Scientist: We have an antibody Fv against a bacterial DUF3343 domain-containing protein, with each chain numbered sequentially.

The target sequence is MESNVLYLFKNTRAVILAQKSIIKLNLKCLIIPVPRTISSECGMCIETKKSNEELIDKTLDELGIYYHKK

The starting design is VH: QVHLVQSGSELKKPGASVKVSCKASGYTSTIFIIKWVRQAPGQGLEWMGWIMPKYRISAYAQGFTGRFVFSLDTSVDTAFLEISSLKTEDTGIYYCATRIEVPDPDDPGKIKLSSVWGRGTLVTVSS VL: QSVLTQPPSASGTPGQSVNISCSGSSSNIGEIYVYWYQQLPGTAPKLLIYRNDERASGVPDRFSGSKSDTSASLAISGLRSEDEADYYCATYDFEQGTALFGGGTKLTVL

Computed backbone of the complex, before any changes:
């Protein structure tokens, strides 16, 4: 079973910016609520397949969008 | 170590084309992105865009989506910038650049970024 | 024409401190990391500061970066004659969908 990776951001605007960048790469991703096991605060994150991790990481790094992965 | 070696100066007439090369050497497997930057004489820096060699994906900055094409050789060790239908306004120095990770000399367990730039290629477009 | 506004010039004497500002907007500096580049005369640029305030490898600690709201600043303390160069801020603008350099600041050390 292929695992997924979660991308967490400082705010909802950053989630939207990251999603737009990922869509431009023709990659699929989901915006989901941040799991309670990660944060007690309400928020959204991006879930995607592990196979997309490198391209997304390098793209977000190039754009200068702050993120954490889980 | 990573090094970027650019092709030599070019003198062209308006309407011609030019192809600038940027050959990577050293630990080239660590190069994920090659960026292109233009600097007109006496002017500031302009991001032209970038190419990701592994994925062969390019992005062009605003103003560089027409006559400018980024490409790679079959080995992906050399990136190219091609400019078609040259105009005198294309005169300038064209740099290729990448970022690399290096150990922090004050804390070897931590990683810092550094940049690697080619020396630039002067393209002169004159009638 | 630059979306990122820098003073065209700055100056100081050896040993002084200088700040170089970079004014942007909520579509760039307000949400995106800021980078600073140094270009010595006749040479290619090099990265000085990344992710707002991290010094690139080999950059002395007298160089520092900061940002507040939609503006960023590069500070150079203990100014030396070899600091005479052009300095550029850079970031990504998500409304234009493009990376940007500021217009650049020519620093003169008198």
């Amino acid at each position: 079973m292929e695992s997924n990776v979660l991308y967490l951001f400082k705010n909802t605007r950053a989630v939207i910016l990251a999603q737009k960048s990922i869509i431009k790469l023709n990659l699929k991703c989901l915006i989901i609520p941040v799991p309670r096991t990660i944060s007690s605060e309400c928020g959204m994150c991006i879930e995607t397949k592990k196979s997309n991790e490198e391209l997304i990481d390098k793209t977000l790094d190039e754009l200068g969008i702050y993120y954490h992965k889980k | 170590q990573v090094h970027l070696v650019q092709s030599g100066s070019e003198l062209k007439k308006p309407g011609a084309s030019v192809k600038v090369s940027c050959k990577a050497s050293g630990y080239t497997s660590t190069i994920f992105i090659i960026k292109w930057v233009r600097q007109a004489p006496g002017q500031g820096l302009e991001w032209m865009g970038w190419i990701m060699p592994k994925y062969r994906i390019s992005a062009y900055a605003q103003g560089f989506t027409g006559r400018f094409v980024f490409s790679l050789d079959t080995s992906v060790d050399t990136a190219f910038l091609e400019i078609s239908s040259l105009k005198t306004e294309d005169t300038g120095i064209y740099y290729c650049a990448t970022r690399i990770e290096v150990p922090d000399p004050d804390d070897p367990g931590k990683i810092k970024l550094s940049s690697v730039w080619g020396r630039g290629t002067l393209v002169t477009v004159s009638s | 024409q630059s979306v990122l506004t820098q003073p065209p010039s700055a100056s100081g004497t050896p040993g002084q401190s200088v700040n170089i500002s970079c004014s942007g907007s909520s579509s760039n500096i307000g949400e995106i990391y800021v980078y600073w580049y140094q270009q010595l005369p006749g040479t290619a640029p090099k990265l000085l500061i990344y992710r707002n305030d991290e010094r690139a490898s080999g950059v002395p600690d007298r160089f520092s970066g900061s940002k507040s709201d939609t503006s960023a600043s590069l500070a150079i303390s203990g100014l030396r004659s070899e600091d005479e160069a052009d300095y550029y801020c850079a970031t990504y603008d998500f409304e234009q969908g493009t990376a940007l350099f500021g217009g650049g600041t020519k620093l003169t050390v008198l």

How does it sit?

Colleague: Mostly against target helices. VH Phe32 and CDR-H2 cover the target's Glu54, Leu55 and Lys58, while VH Lys35 and Arg99 form salt bridges with its Glu62. VL reaches the target's Arg13, Leu17 and Leu63 and the loop from Gly64 to Tyr66. All structures and binding effects here are predictions, not measurements, and may be mistaken.

Scientist: The first candidate changes VH tyrosine 55 to isoleucine and VL glutamate 31 to leucine. What happens?

Colleague: It is computed to be about neutral, so we keep the starting design. VH Ile55 still touches the target's Leu55 but cannot hydrogen bond to its Glu54. VL Leu31 lies against the target's Arg13 and adds Ala14. Gains and losses may cancel.

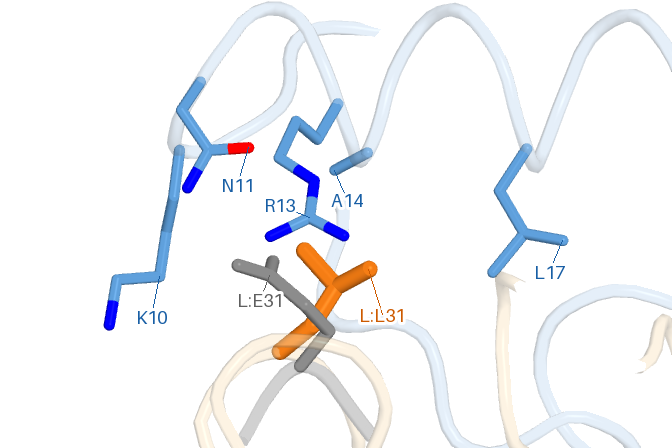
VL glutamate 31 to leucine near the target's Arg13 and Ala14, with the old side chain gray, the new one orange and target residues blue. Only one of the repeated predictions is pictured each time, with dashes for its possible hydrogen bonds; the text follows the consensus of the predictions, so the two can differ.

Scientist: What about VH phenylalanine 32 to leucine with VH isoleucine 33 to threonine?

Colleague: That pair is computed to be unfavorable. The original residues cover the target's Glu54, Leu55, Lys58 and Glu62. Smaller side chains may leave that helix underpacked, but the candidate has no reliable placement to inspect.

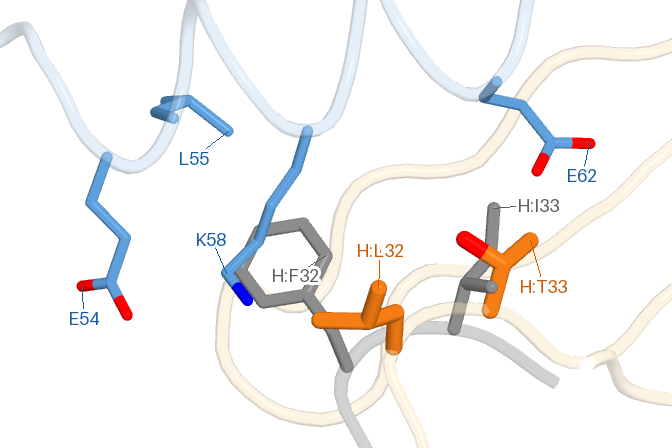
VH phenylalanine 32 to leucine and isoleucine 33 to threonine, with the target's Glu54, Leu55, Lys58 and Glu62.

Scientist: Suppose VH tyrosine 55 to isoleucine comes with VL isoleucine 32 to tyrosine.

Colleague: The computed effect is unfavorable, and the binding geometry becomes uncertain. VL Ile32 sits against the target's Gly64, where a ring might be too bulky. The VH mutation seemed tolerated earlier, but neither is tested alone.

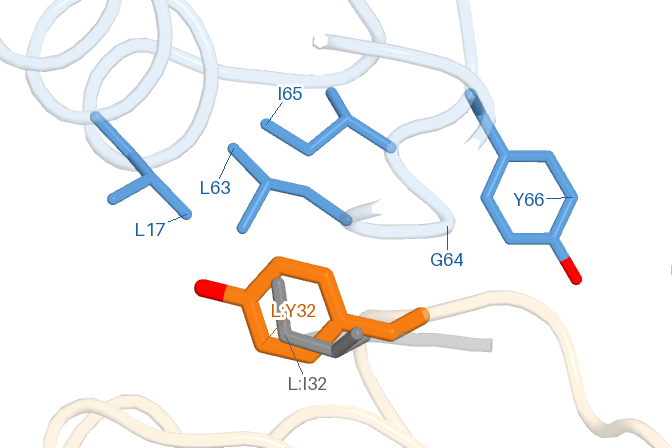
VL isoleucine 32 to tyrosine beside the target's Leu17 and Leu63 through Tyr66.

Scientist: And VH lysine 35 to serine with VL tyrosine 92 to aspartate?

Colleague: Those are computed to be strongly unfavorable, with no trustworthy model of the complex. Serine cannot replace the lysine's salt bridge to the target's Glu62, and aspartate puts a charge where the ring meets its Leu63. Either could be costly.

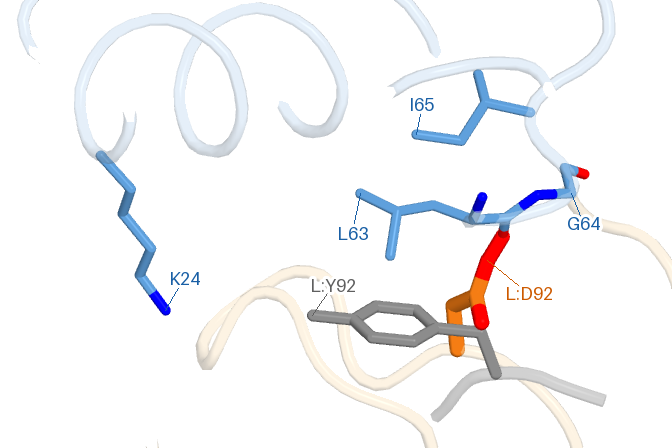
VL tyrosine 92 to aspartate near the target's Leu63, Gly64 and Ile65.

Scientist: How about VL glycine 30 to aspartate and VL glutamate 31 to glutamine?

Colleague: The computed result is essentially unchanged, and neither is kept. VL position 30 only grazes the target's Lys10, before and after. VL Gln31 trades packing on the target's Arg13 for glancing contacts with its Asn11, Arg13 and Tyr66.

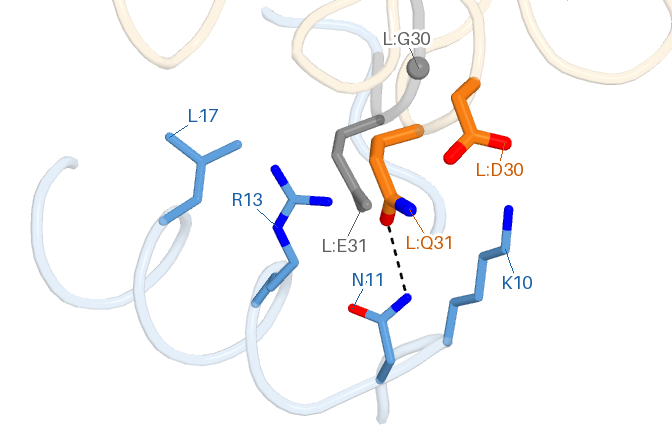
VL glycine 30 to aspartate and glutamate 31 to glutamine near the target's Lys10, Asn11 and Arg13.

Scientist: What comes of VL isoleucine 32 to leucine with VL asparagine 52 to aspartate?

Colleague: This candidate is computed to be favorable and becomes the working design. VL Leu32 keeps the target's Gly64 and also reaches its Ile65, perhaps because leucine branches farther from the backbone. VL Glu31 gains a hydrogen bond to the target's Asn11. VL position 52 has no consistent contact either way, though it could still contribute.

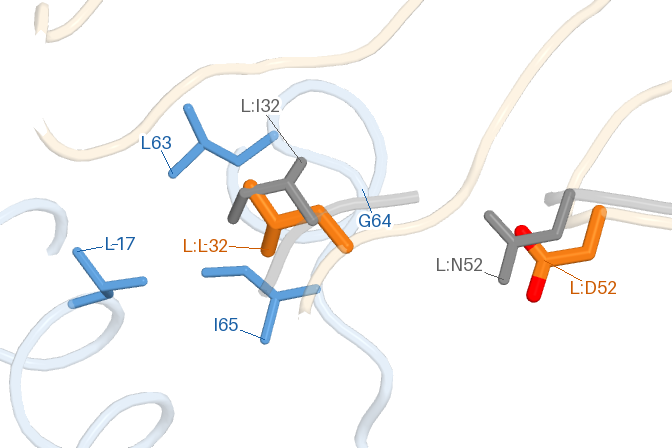
VL isoleucine 32 to leucine and asparagine 52 to aspartate, with the target's Leu17, Leu63, Gly64 and Ile65.

Scientist: From there, VH glutamate 101 to leucine and VL serine 26 to lysine?

Colleague: Against the working design, they are computed to be unfavorable. VH Glu101 forms a salt bridge with the target's Lys58, which leucine gives up. VL Ser26 brushes the target's Arg13, whereas lysine makes no lasting contact. Both mutations make the binder more positive near basic residues, a plausible cost.

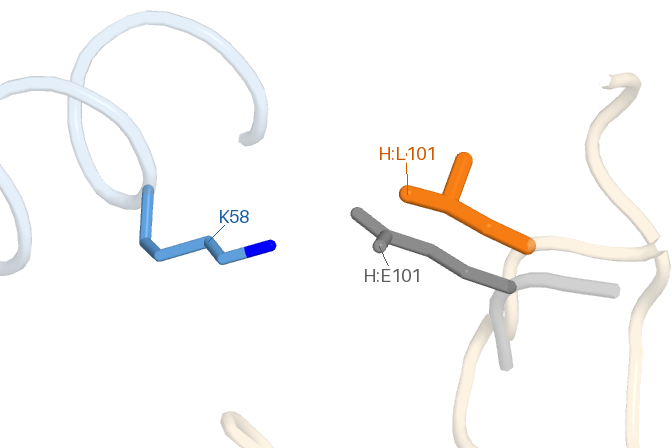
VH glutamate 101 to leucine beside the target's Lys58.

Scientist: Take VH tyrosine 55 to arginine with VL leucine 32 to asparagine.

Colleague: The computed outcome is very unfavorable. VH Arg55 hydrogen bonds to the backbone of the target's Leu25 instead of to its Glu54, which also loses its salt bridge with VH Lys54. Polar VL Asn32 only skims the loop that leucine rests on, so both sites probably suffer.

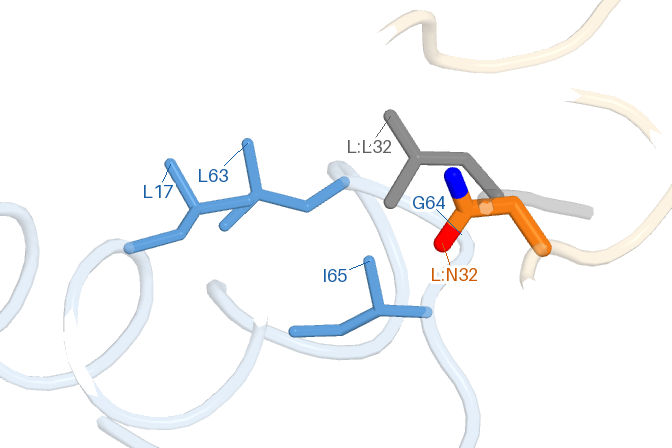
VL leucine 32 to asparagine, with the target's Leu17, Leu63, Gly64 and Ile65.

Scientist: What if VL glutamate 31 goes to tyrosine and VL arginine 51 to asparagine?

Colleague: Together they are computed to be markedly unfavorable. VL Tyr31 lies against the target's Asn11 and Arg13 without the glutamate's hydrogen bond and salt bridge. VL Asn51 loses the arginine's salt bridge to the target's Asp61. Packing apparently fails to compensate.

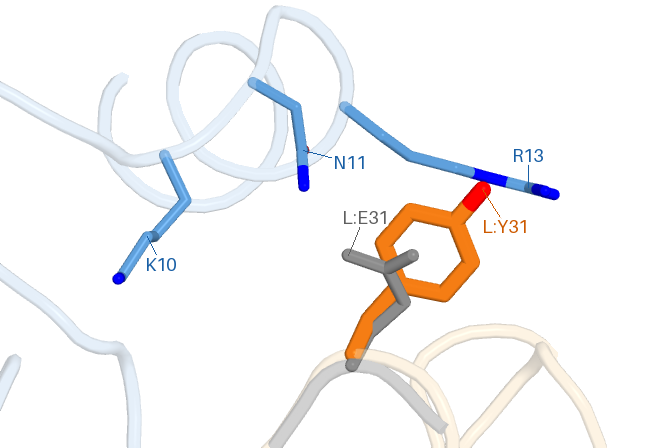
VL glutamate 31 to tyrosine near the target's Lys10, Asn11 and Arg13.

Scientist: And VL glutamate 31 to leucine alongside VL tyrosine 33 to arginine?

Colleague: That is computed to be favorable, and both enter the working design. VL Leu31 gives up the glutamate's polar bonds but stays against the target's Arg13. VL Arg33 keeps the main-chain hydrogen bond to the target's Gly64 and the packing on its Tyr66, while losing its Ile65. VL Phe94 picks up the target's Ile16, but these contacts don't clearly explain the gain.

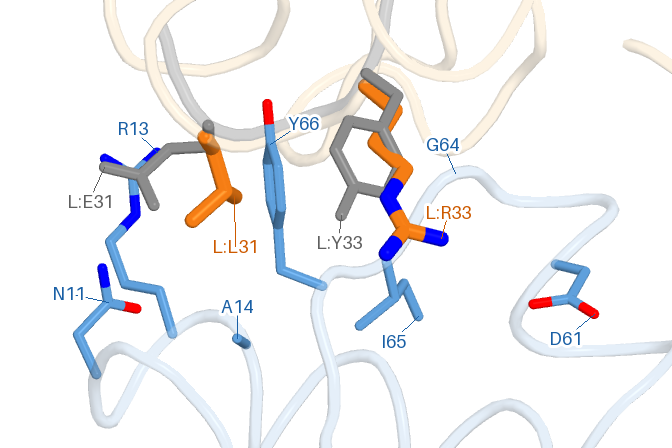
VL glutamate 31 to leucine and tyrosine 33 to arginine, with the target's Arg13, Ala14, Gly64 and Tyr66.

Scientist: How does VL serine 27 to arginine fare with VL tyrosine 35 to histidine?

Colleague: It is computed to be highly unfavorable. VL position 27 stays marginal to the target's Arg13. VL Tyr35 hydrogen bonds to the backbone of the target's Asp61 and touches its Gly64, while the shorter histidine holds neither. VL Leu32 and Tyr92 also lose the target's Leu17, suggesting a wider shift.

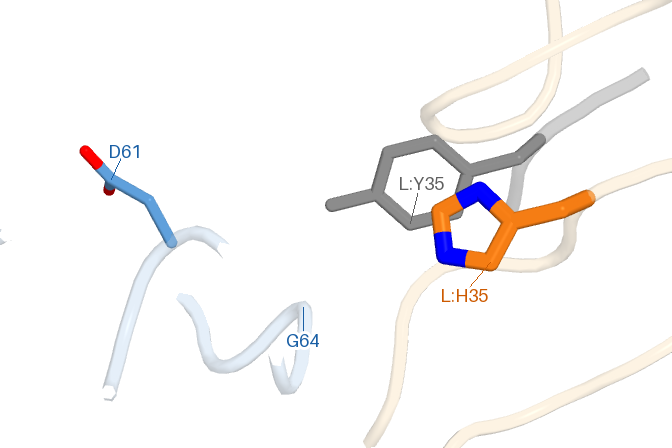
VL tyrosine 35 to histidine beside the target's Asp61 and Gly64.

Scientist: Consider VL leucine 32 to isoleucine with VL tyrosine 92 to arginine.

Colleague: The pair is computed to be unfavorable. Restoring isoleucine loses the target's Ile65. VL Arg92 still touches the target's Leu17 and Leu63, but a charged, flexible side chain probably suits those leucines less well than a ring.

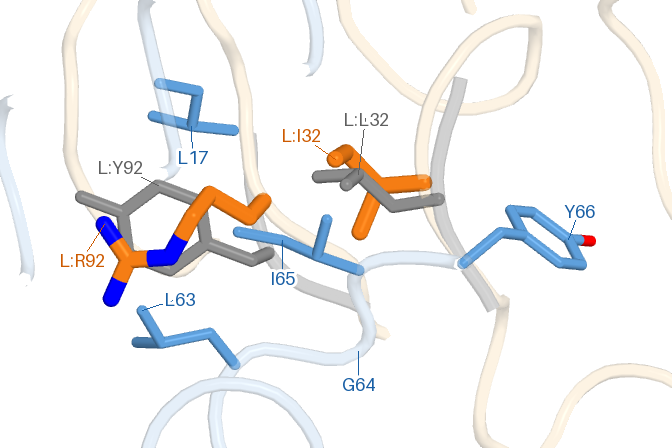
VL leucine 32 to isoleucine and tyrosine 92 to arginine, with the target's Leu17, Leu63 and Ile65.

Scientist: What about VL arginine 51 to isoleucine and VL phenylalanine 94 to leucine?

Colleague: Their computed effect is unfavorable. The salt bridge to the target's Asp61 disappears, as does the one between VH Arg99 and its Glu62. VL Leu94 keeps the target's Leu17 but lets go of its Arg13 and Ile16, with nothing polar to offer instead.

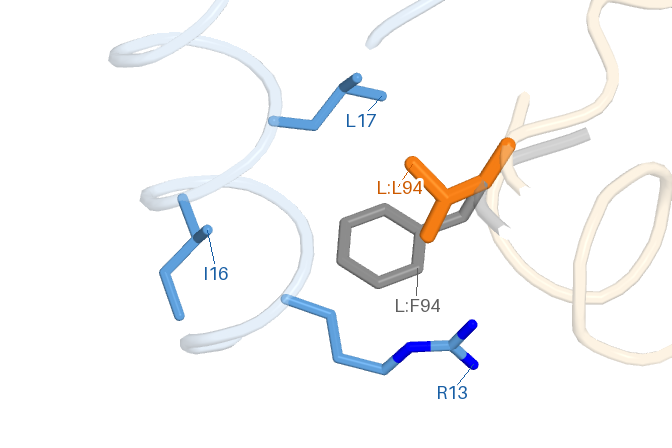
VL phenylalanine 94 to leucine near the target's Arg13, Ile16 and Leu17.

Scientist: And VH isoleucine 33 to tyrosine with VL phenylalanine 94 to aspartate?

Colleague: These are computed to be favorable, so the working design takes both. VH Tyr33 keeps the contact with the target's Glu62, packs against its Lys58 and hydrogen bonds to the backbone of its Lys58 and Thr59. VL Asp94 loses the target's Ile16 but stays on its Leu17 and forms salt bridges with its Arg13 and Lys20. Both look complementary, though their shares can't be separated.

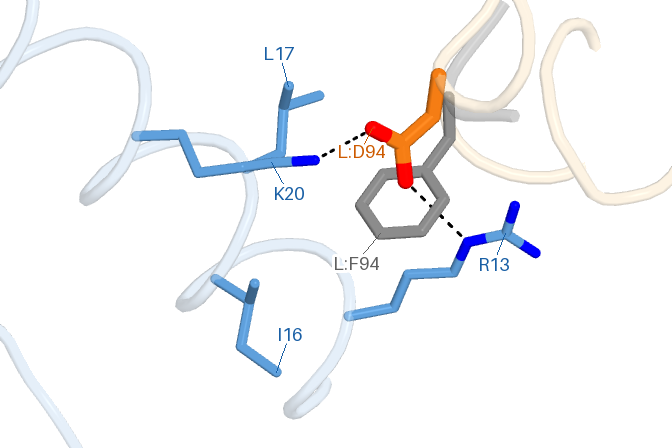
VL phenylalanine 94 to aspartate, with the target's Arg13, Ile16, Leu17 and Lys20.

Scientist: What does VH methionine 52 to isoleucine do with VH tyrosine 55 to valine?

Colleague: It is computed to make little difference, and the working design stands. Both positions loosen on the target's Leu55, and the hydrogen bond to its Glu54 goes. VH Phe32 picks up that leucine, which may compensate.

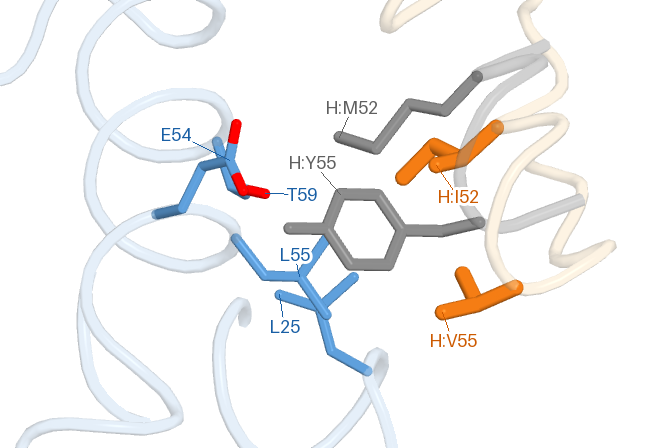
VH methionine 52 to isoleucine and tyrosine 55 to valine near the target's Leu25, Glu54 and Leu55.

Scientist: And VH phenylalanine 32 to tyrosine with VH tyrosine 55 to valine?

Colleague: The computed result is about level, so neither is adopted. VH Val55 touches the target's Leu55 but drops the hydrogen bond to its Glu54. VH Tyr32 supplies one with its new hydroxyl, so the bond effectively changes hands.

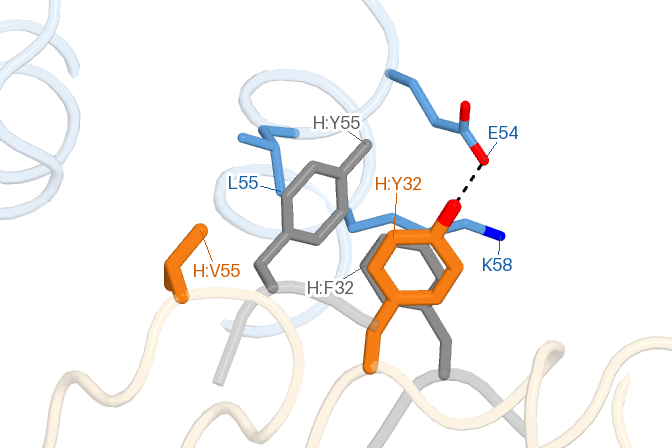
VH phenylalanine 32 to tyrosine and tyrosine 55 to valine, with the target's Glu54, Leu55 and Lys58.

Scientist: Which design is best overall?

Colleague: The one carrying VH Tyr33 with VL Leu31, Leu32, Arg33, Asp52 and Asp94. It is computed to be far more favorable than the start, with a confidently modelled interface.

Its sequence is VH: QVHLVQSGSELKKPGASVKVSCKASGYTSTIFYIKWVRQAPGQGLEWMGWIMPKYRISAYAQGFTGRFVFSLDTSVDTAFLEISSLKTEDTGIYYCATRIEVPDPDDPGKIKLSSVWGRGTLVTVSS VL: QSVLTQPPSASGTPGQSVNISCSGSSSNIGLLRVYWYQQLPGTAPKLLIYRDDERASGVPDRFSGSKSDTSASLAISGLRSEDEADYYCATYDDEQGTALFGGGTKLTVL

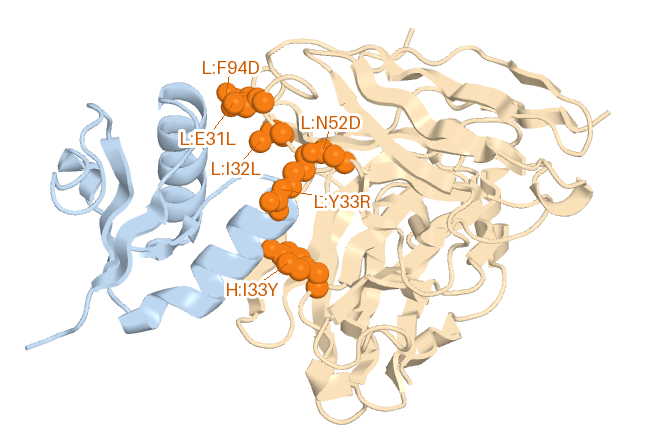
The whole final complex, with the target pale blue, the binder pale orange and side chains that differ from the start as orange spheres.

Scientist: So what does this target want from a binder?

Colleague: The predictions favor aromatics at VH positions 32 and 33 along the helix bearing the target's Lys58, with VH Lys35 paired to its Glu62. VH positions 52 and 55 tolerate smaller hydrophobic residues near the target's Leu55.

In VL, they favor Leu32 and Tyr92 against the target's nonpolar Leu17, Leu63 and Ile65, and Asp94 between its Arg13 and Lys20. VL Leu31 rests on the target's Arg13 and Ala14, and VL Arg33 holds its Gly64 through the main chain. In the final model, VL Glu95 also pairs with the target's Arg13, while VL Asp52 and Lys67 hydrogen bond to its Tyr66.

They disfavor shrinking VH positions 32 and 33 together, putting asparagine or tyrosine at VL position 32, charging VL position 92, and giving up VH Lys35, VH Glu101, VL Tyr35 or VL Arg51. Since every mutation comes paired, each single-position preference remains an inference.